# Shaping a nanobody against a GFA family protein

The target is a GFA family protein from Halieaceae: MDGIGGFATGHCACGDISYRMLSPPMIVHCCHCSWCQRETGSAFAVNALIERDRLEIDSSPVETTRRPSASGQGQTVHSCPRCRTVLWSHYNYAGIGAKIAFVRAGTLDDPGLAPPDVHIFTSTKQSWLPLPGNSLAYPE

The starting binder is a nanobody of 116 residues: EVKLVESGGGLVQPGGSLRLSCAASGSTFSIPLIGWYRQTPGKQRDLVADIDFDDDISYGDSVKGRFTISRDNTKNTVYLQMNSLKPEDTAVYYCYGVSFFDREYWGQGTQVTVSS

Computed backbone of the complex, before any changes:
């Protein structure tokens, strides 16, 4: 692939914020939970999980917001302040959560580089959306 | 769901060794942080050792130099090698993990008894 830039690049909808993934993701999640559906206005969110030190942000400060999490320590969501595209998030648990970035796969320049490895929270998956026949899927 | 299953506990004489295993099953999720806590009756669980996805390791002060944690990512299994065991190491040892979604998982516990 890109021998200089590592695995992949991406940007927000307006182009103000761009980033580079220096390695393939650890795993790609397709999340069907109701929160992801509400946040995206879609049937699911796809996140490519990567070590934070392998994610380079090439531009101006992003906007951060906080949201709740199962541990109560929260999640931090990073978005473009102009176009509001969510670019990545991380959990805040036990000093380790921030080491793992959840990159919103739809912001990749080529989103086909990060197909889902697993479907999670399928107990709230939209019934009109069939999964591929070999999908690994978990209700929660 | 993630299930953590401990094995390897038992009775051992002071100065002896045991190796505990913790296998993660029930989903395809990796556990970015996994390790061991121990508990004696009437006390809170104390950290024994943990290891993260980056192979950063922490040990409790009382076990440094005697216990070694290691991880086999191909088996989703974590090991605790316990050497130079002392009566003070007698406890129930629990496997502990945190998922990518900061959800905590605990095993059932395995008894380690150090007694002559």
């Amino acid at each position: 692939m890109d021998g200089i830039g590592g695995f992949a690049t991406g940007h927000c909808a307006c182009g103000d914020i761009s980033y580079r993934m220096l390695s393939p993701p650890m795993i790609v999640h397709c999340c069907h939970c109701s929160w992801c559906q509400r946040e995206t206005g879609s049937a699911f969110a796809v996140n490519a999980l990567i070590e934070r030190d392998r994610l380079e942000i090439d531009s101006s400060p992003v906007e951060t917001t906080r949201r709740p999490s199962a541990s109560g320590q929260g999640q931090t969501v990073h978005s473009c302040p102009r176009c509001r595209t969510v670019l990545w998030s991380h959990y805040n648990y036990a000093g380790i959560g921030a080491k793992i970035a959840f990159v919103r796969a739809g912001t990749l320049d080529d989103p086909g580089l990060a197909p889902p490895d697993v479907h999670i929270f399928t107990s709230t998956k939209q019934s009109w959306l069939p999964l591929p026949g070999n999908s690994l899927a978990y209700p929660e | 769901e993630v299930k953590l299953v401990e094995s390897g506990g038992g009775l051992v004489q002071p100065g002896g060794s045991l190796r505990l295993s913790c296998a993660a099953s029930g989903s395809t999720f990796s556990i970015p942080l996994i390790g061991w806590y121990r508990q004696t009756p009437g006390k809170q669980r104390d950290l024994v050792a943990d290891i993260d996805f980056d192979d950063d390791i922490s040990y409790g002060d009382s076990v440094k130099g005697r216990f070694t944690i290691s991880r086999d990512n191909t088996k989703n299994t974590v090991y605790l090698q316990m050497n130079s065991l002392k009566p003070e190491d007698t406890a129930v040892y629990y496997c502990y993990g945190v998922s990518f979604f900061d959800r905590e998982y605990w095993g059932q516990g395995t008894q380690v008894t150090v007694s002559s």

At the starting site, the target presents a hydrophobic patch around Met26, Leu49, Ile96 and Ile100, with Lys99 at its edge. Nearby lie an aromatic-rich surface formed by His29, Tyr91, Tyr93, Phe102 and Ile120, and a polar loop from Ser69 to Ser71. The binder meets these with its loops CDR1, CDR2 and CDR3. Numbering is sequential along each chain, not an antibody scheme.

All structures and binding outcomes here are computed, not measured. Each trial changes the baseline, the best binder so far.

## Trial 1

Binder Leu33 in CDR1 rests on target Ile96, while Phe53 in CDR2 covers target Met26, Glu51, Ile96, Lys99 and Ile100. How does a variant changing leucine 33 to asparagine and phenylalanine 53 to serine fare?

Result: It is predicted to fare far worse, and no reliable bound arrangement emerges. Small polar side chains probably cannot cover the hydrophobic patch.

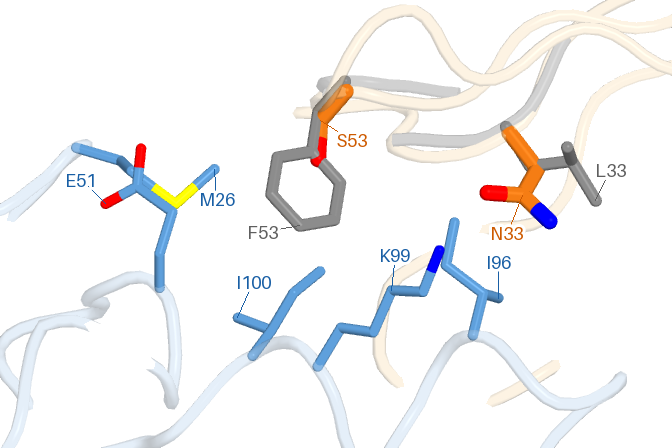
Leucine 33 to asparagine and phenylalanine 53 to serine, laid onto the earlier pose near target Met26, Ile96 and Ile100, with old side chains gray, new ones orange and target residues blue. Only one of the repeated predictions is pictured each time, with dashes for its possible hydrogen bonds; only those that persist from model to model count as bonds in the text.

## Trial 2

In CDR1, binder Gly26 grazes target Tyr138, and Leu33 lies against target Ile96. Are glycine 26 to alanine and leucine 33 to alanine a gain, a loss or a wash?

Result: A predicted loss. Ala26 finds no lasting contact. Ala33 still reaches Ile96 but presumably buries less of it.

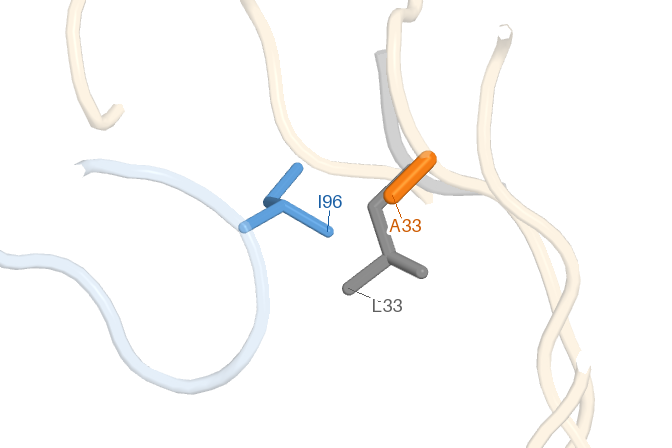
Leucine 33 to alanine, beside target Ile96.

## Trial 3

In CDR3, binder Phe101 sits against target His29, Tyr91, Phe102 and Ile120. Binder Asp102 hydrogen-bonds to the target's serine loop and touches its Tyr91 and Tyr93. How would affinity compare after phenylalanine 101 to tyrosine and aspartate 102 to methionine?

Result: Predicted affinity is higher, and this becomes the baseline. Tyr101 keeps the ring contacts and adds a hydrogen bond to His29. Met102 gives up the loop bonds and lies against target Tyr91, Tyr93, Ile96 and Gly97. Either the new bond or the added nonpolar contact could be responsible.

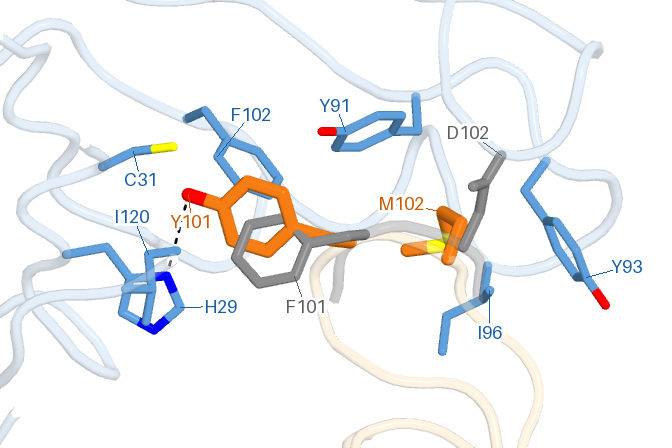
Phenylalanine 101 to tyrosine and aspartate 102 to methionine, among target His29, Tyr91, Tyr93 and Ile96.

## Trial 4

In CDR1, binder Ser27 brushes target Tyr138, and Pro32 touches target Ile96 and Ile100. Binder Met102 lies by the target's Tyr91 and Tyr93. Is complex formation favored by serine 27 to asparagine, proline 32 to alanine and methionine 102 to aspartate?

Result: It is predicted to be favored, and all three are carried forward. Asn27 settles on Tyr138, Ala32 meets Tyr93, and Asp102 regains bonds to target Ser69 and Ser71.

Three further hydrogen bonds appear: binder Glu1 to target Glu140, Gly26 to target Tyr138, and Ser30 to target His29. Losing proline's rigidity may let CDR1 reseat, though no change is tested alone.

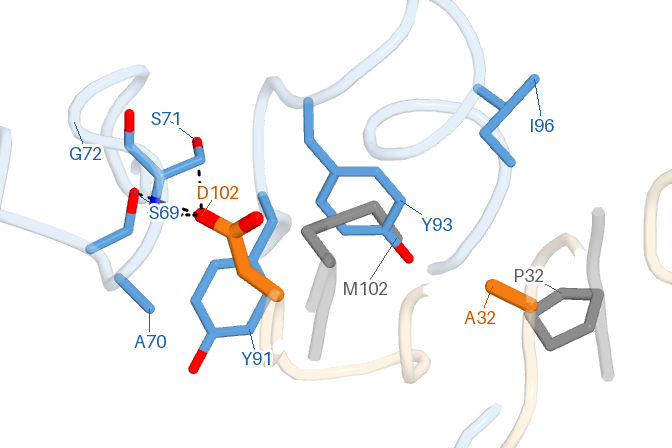
Proline 32 to alanine and methionine 102 to aspartate, near target Ser69, Ser71, Tyr93 and Ile96.

## Trial 5

Binder Asn27 rests on target Tyr138. Binder Tyr101 now contacts target His29, Tyr91, Phe102, Ile120 and Phe121, and bonds to the backbone of Glu140. How do asparagine 27 to valine and tyrosine 101 to lysine fare?

Result: Far worse, by prediction. Val27 keeps its contact, but Lys101 loses His29, Phe121 and Glu140, and the bonds from binder Glu1, Gly26 and Ser30 vanish. A flexible, charged chain likely fills this aromatic pocket poorly.

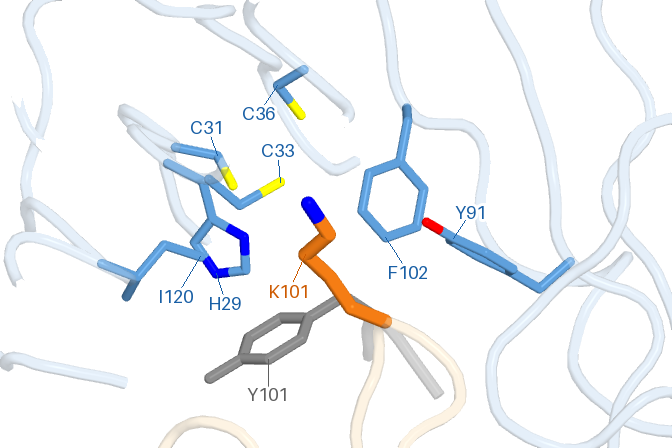
Tyrosine 101 to lysine, among target His29, Cys31, Tyr91, Phe102 and Ile120.

## Trial 6

Binder Leu33 touches target Ile96, Tyr101 occupies the aromatic pocket, and Asp102 holds the serine loop. Are leucine 33 to lysine, tyrosine 101 to glutamate and aspartate 102 to alanine a gain, a loss or a wash?

Result: A large predicted loss. Lys33 still touches Ile96. Glu101 bonds to target His29 but loses Phe121 and Glu140, while Ala102 makes no loop bonds. Placing charges against nonpolar surfaces is a plausible cost.

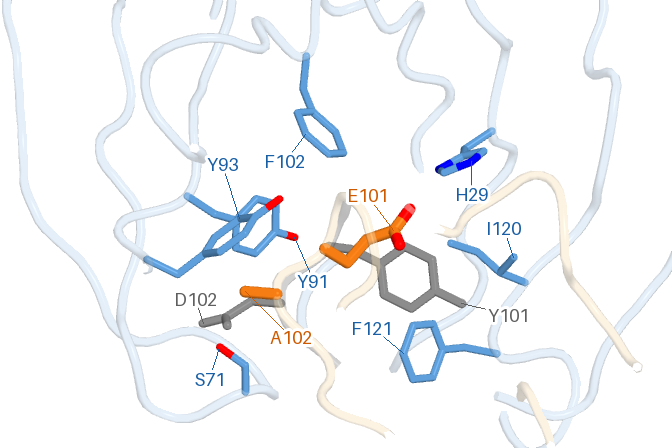
Tyrosine 101 to glutamate and aspartate 102 to alanine, near target His29, Ser71, Tyr91 and Phe121.

## Trial 7

Binder Ser30 in CDR1 bonds to target His29, and Asp102 to target Ser69 and Ser71. How would affinity compare after serine 30 to arginine and aspartate 102 to serine?

Result: Predicted affinity is much lower. Arg30 has no stable partner, and Ser102 keeps only a bond to Ser71 and contact with target Tyr93. Binder Glu1 and Gly26 also lose their bonds. Arginine may be too long for its spot, and serine too short to span the loop.

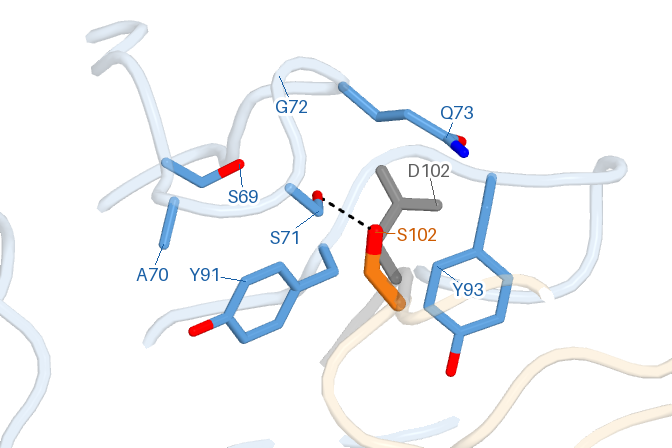
Aspartate 102 to serine, near target Ser69, Ser71 and Tyr93.

## Trial 8

Binder Ala32 touches target Tyr93, Leu33 touches target Ile96, and Tyr101 bonds to target Glu140 from its pocket. Is complex formation favored by alanine 32 to valine, leucine 33 to tyrosine and tyrosine 101 to phenylalanine?

Result: It is strongly disfavored in the prediction. Val32 shifts to target Ile100 and Tyr33 stays on Ile96, but Phe101 retains only target Ile120. The bonds from binder Glu1, Gly26 and Ser30 disappear. Phenylalanine fills this pocket in the starting design, so the bulkier CDR1 may be displacing it here.

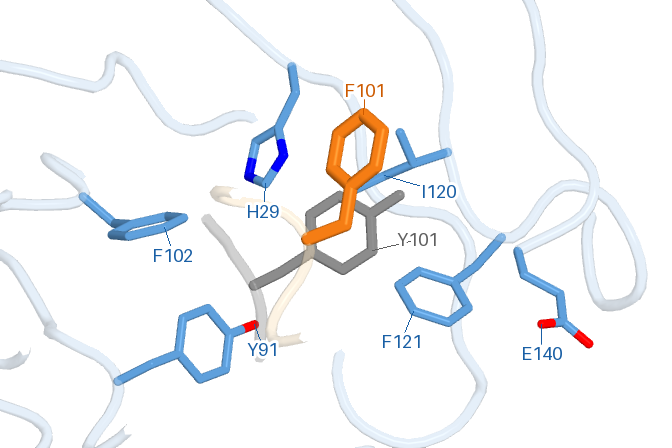
Tyrosine 101 to phenylalanine, near target His29, Ile120 and Glu140.

## Trial 9

Binder Asn27 lies on target Tyr138, and Ser99 in CDR3 bonds through its backbone to target Tyr93. How do asparagine 27 to tryptophan and serine 99 to tyrosine fare?

Result: They are predicted to fare worse. Trp27 adds target Val118 and Ile120, and Tyr99 keeps the backbone bond, but binder Glu1 lets go of target Glu140. The extra bulk may disturb the fit more than its contacts repay.

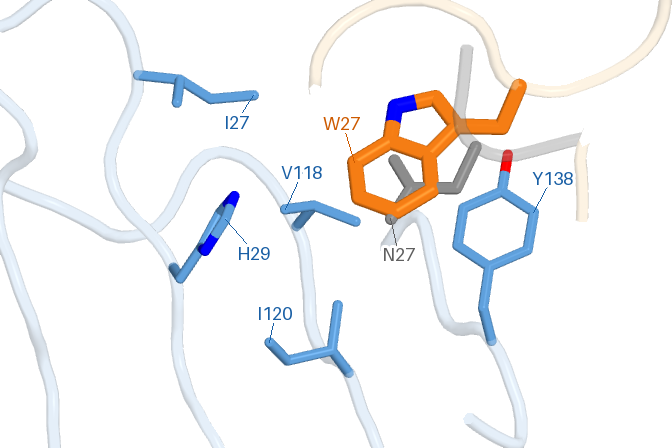
Asparagine 27 to tryptophan, near target Val118, Ile120 and Tyr138.

## Trial 10

Binder Asn27, Leu33 and Tyr101 contact the target's Tyr138, Ile96 and aromatic pocket, respectively. Are asparagine 27 to serine, leucine 33 to isoleucine and tyrosine 101 to phenylalanine a gain, a loss or a wash?

Result: A predicted loss. Ser27 and Ile33 keep their partners, but Phe101 loses target Tyr91, Phe121 and Glu140, and binder Gly26 and Ser30 lose their bonds. This fits a useful role for tyrosine's hydroxyl without isolating it.

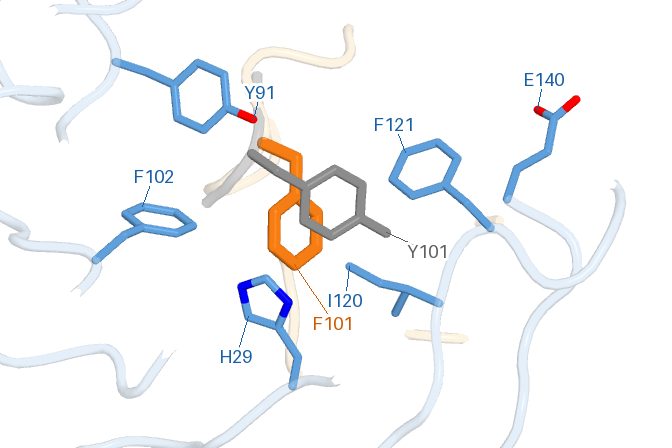
Tyrosine 101 to phenylalanine, near target Tyr91, Phe121 and Glu140.

## Trial 11

Binder Ser30 bonds to target His29, and Arg103 in CDR3 forms a salt bridge with target Glu140. How would affinity compare after serine 30 to histidine and arginine 103 to histidine?

Result: Much lower affinity is predicted. His30 only skims target His29, Ile120 and Glu140. His103 touches target Ala70, Ser71 and Phe121 but, being shorter and mostly uncharged, makes no salt bridge. Both lost polar links probably matter.

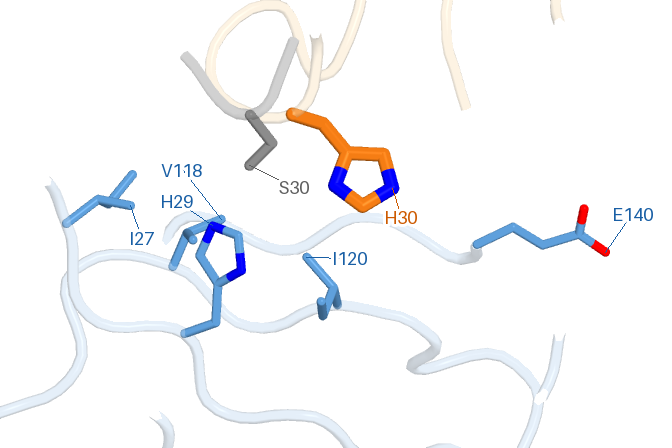
Serine 30 to histidine, near target His29, Ile120 and Glu140.

## Trial 12

In CDR3, binder Val98 rests on target Tyr93, while Glu104 has no lasting partner. Is complex formation favored by valine 98 to isoleucine and glutamate 104 to histidine?

Result: It is predicted to be favored, and both enter the baseline. Ile98 stays on Tyr93, and His104 grazes target Ser71. Binder Phe100 gains target Ile27, Asp102 bonds to the backbone of target Ala70, and Arg103 meets target Phe121. The changed residues' own contacts explain little, so CDR3 may simply seat better.

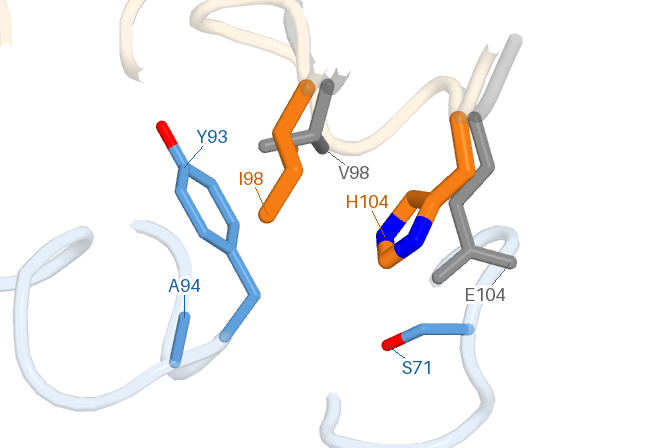
Valine 98 to isoleucine and glutamate 104 to histidine, near target Ser71 and Tyr93.

## Trial 13

Binder Ser30 bonds to target His29, Asp52 in CDR2 pairs with target Lys99, and Ser99 bonds to target Tyr93. How do serine 30 to leucine, aspartate 52 to asparagine and serine 99 to tyrosine fare?

Result: Far worse in the prediction. Tyr99 keeps its backbone bond, but Leu30 and Asn52 make only glancing contacts, and binder Glu1 and Gly26 lose their bonds. Leucine has no hydroxyl and asparagine no charge, which likely accounts for much of the drop.

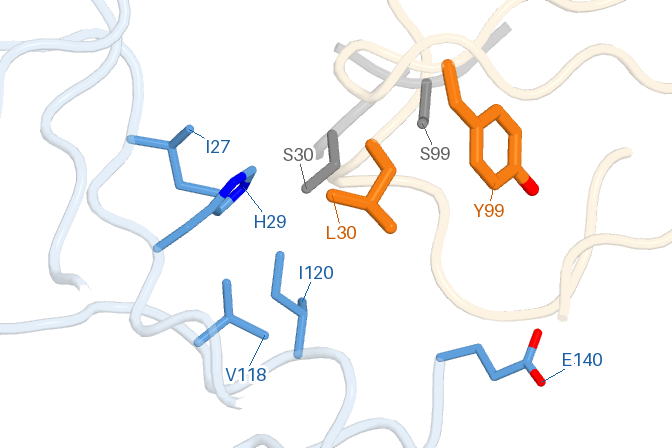
Serine 30 to leucine and serine 99 to tyrosine, with target His29, Ile120 and Glu140.

## Trial 14

Binder Asp52 pairs with target Lys99, and Asp102 holds the serine loop. Binder Phe100 in CDR3 covers target Met26, Ile27, Leu49 and Ile100. Are aspartate 52 to glutamate, phenylalanine 100 to tyrosine and aspartate 102 to glutamate a gain, a loss or a wash?

Result: A predicted wash, so the baseline stays. Glu52 keeps the salt bridge, Tyr100 adds target His29, and Glu102 still bonds to Ser69 and Ser71. Preserving the charges and the ring seems sufficient, though opposing effects could cancel.

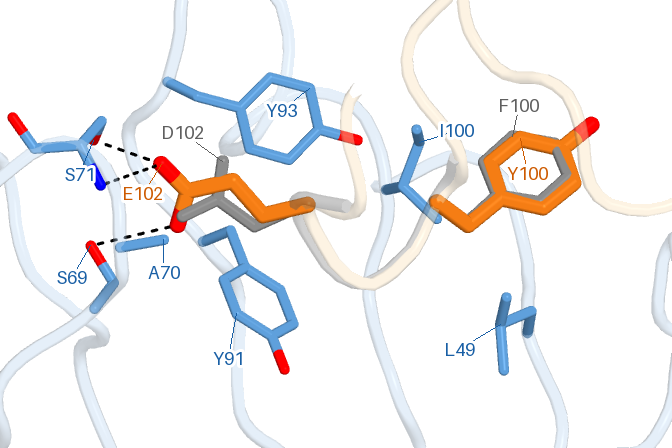
Phenylalanine 100 to tyrosine and aspartate 102 to glutamate, near target Leu49, Ser69, Ser71 and Ile100.

## Trial 15

Binder Asp52 pairs with target Lys99, and Phe53 lies across target Met26, Lys99 and Ile100. How would affinity compare after aspartate 52 to methionine and phenylalanine 53 to valine?

Result: Predicted affinity falls sharply. Met52 touches target Ile96 and Lys99 without a salt bridge, and Val53 reaches only Met26. Binder Gly26 and Ser30 lose their bonds too. Hydrophobicity alone apparently cannot replace a charge and a broad ring.

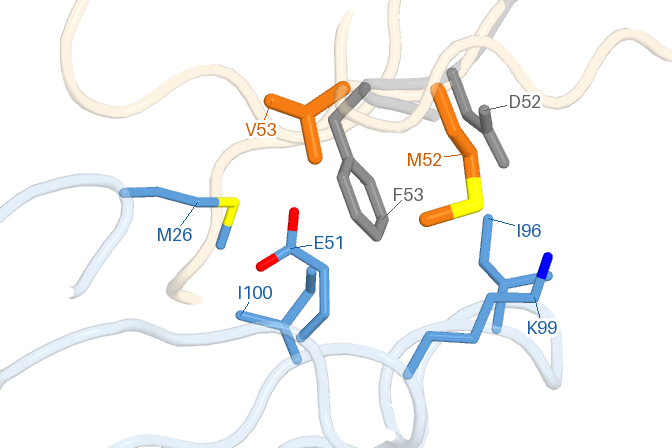
Aspartate 52 to methionine and phenylalanine 53 to valine, near target Met26, Lys99 and Ile100.

## Trial 16

Binder Ala32 touches target Tyr93, and Tyr101 fills the aromatic pocket while bonding to target Glu140. Is complex formation favored by alanine 32 to isoleucine and tyrosine 101 to histidine?

Result: It is predicted to be strongly disfavored. Ile32 moves to target Ile96 and Ile100, and His101 keeps the pocket but loses Glu140. Binder Gly26 and Ser30 lose their bonds. As with valine, bulk at position 32 may shift CDR1, though histidine's shorter reach could also contribute.

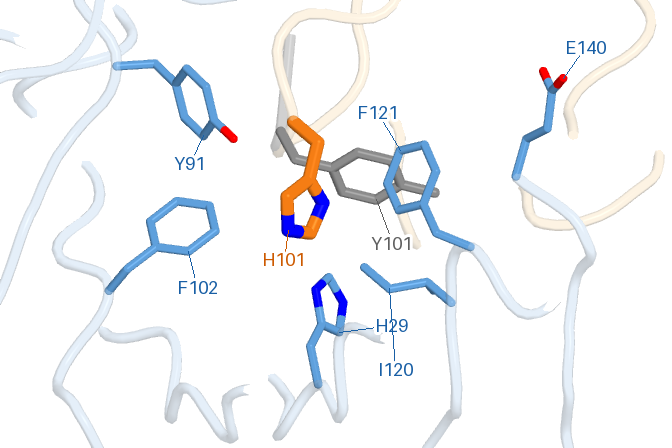
Tyrosine 101 to histidine, near target His29, Phe121 and Glu140.

## What this target wants

The best design comes from trial 12: EVKLVESGGGLVQPGGSLRLSCAASGNTFSIALIGWYRQTPGKQRDLVADIDFDDDISYGDSVKGRFTISRDNTKNTVYLQMNSLKPEDTAVYYCYGISFYDRHYWGQGTQVTVSS

It differs from the start at Asn27, Ala32, Ile98, Tyr101 and His104. It is predicted to bind far better, with a confidently modelled interface.

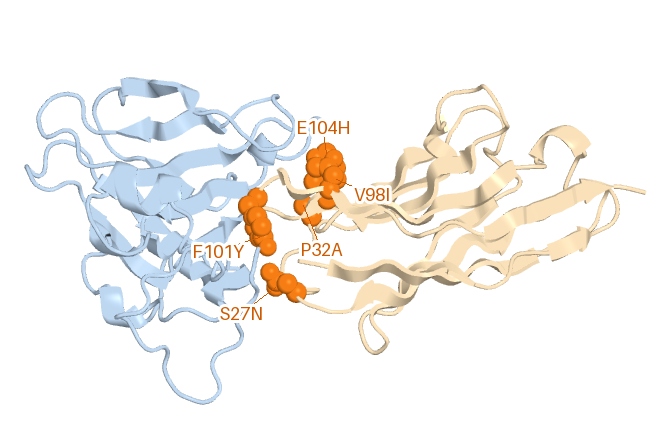
The final complex, with the target pale blue, the binder pale orange and side chains that differ from the start as orange spheres.

Every trial combines changes, so preferences at single positions are inferences. The predictions favor aromatic rings at binder positions 53 and 100 over the hydrophobic patch, and tyrosine at 101 in the aromatic pocket. Leu33 and Ile98 add aliphatic contact with target Ile96 and Tyr93.

Around this core, they favor acids at binder 52 and 56 facing target Lys99, and arginine at 103 facing target Glu140. An acid at 102 suits the serine loop, although methionine also appears in an improved design. In CDR1, they favor the compact Gly26, Asn27, Ser30 and Ala32, which accompany hydrogen bonds to target Tyr138 and His29.

The predictions argue against bulk at binder 30 or 32, charge at 101, small side chains at 53 or 102, and neutralizing 52 or 103.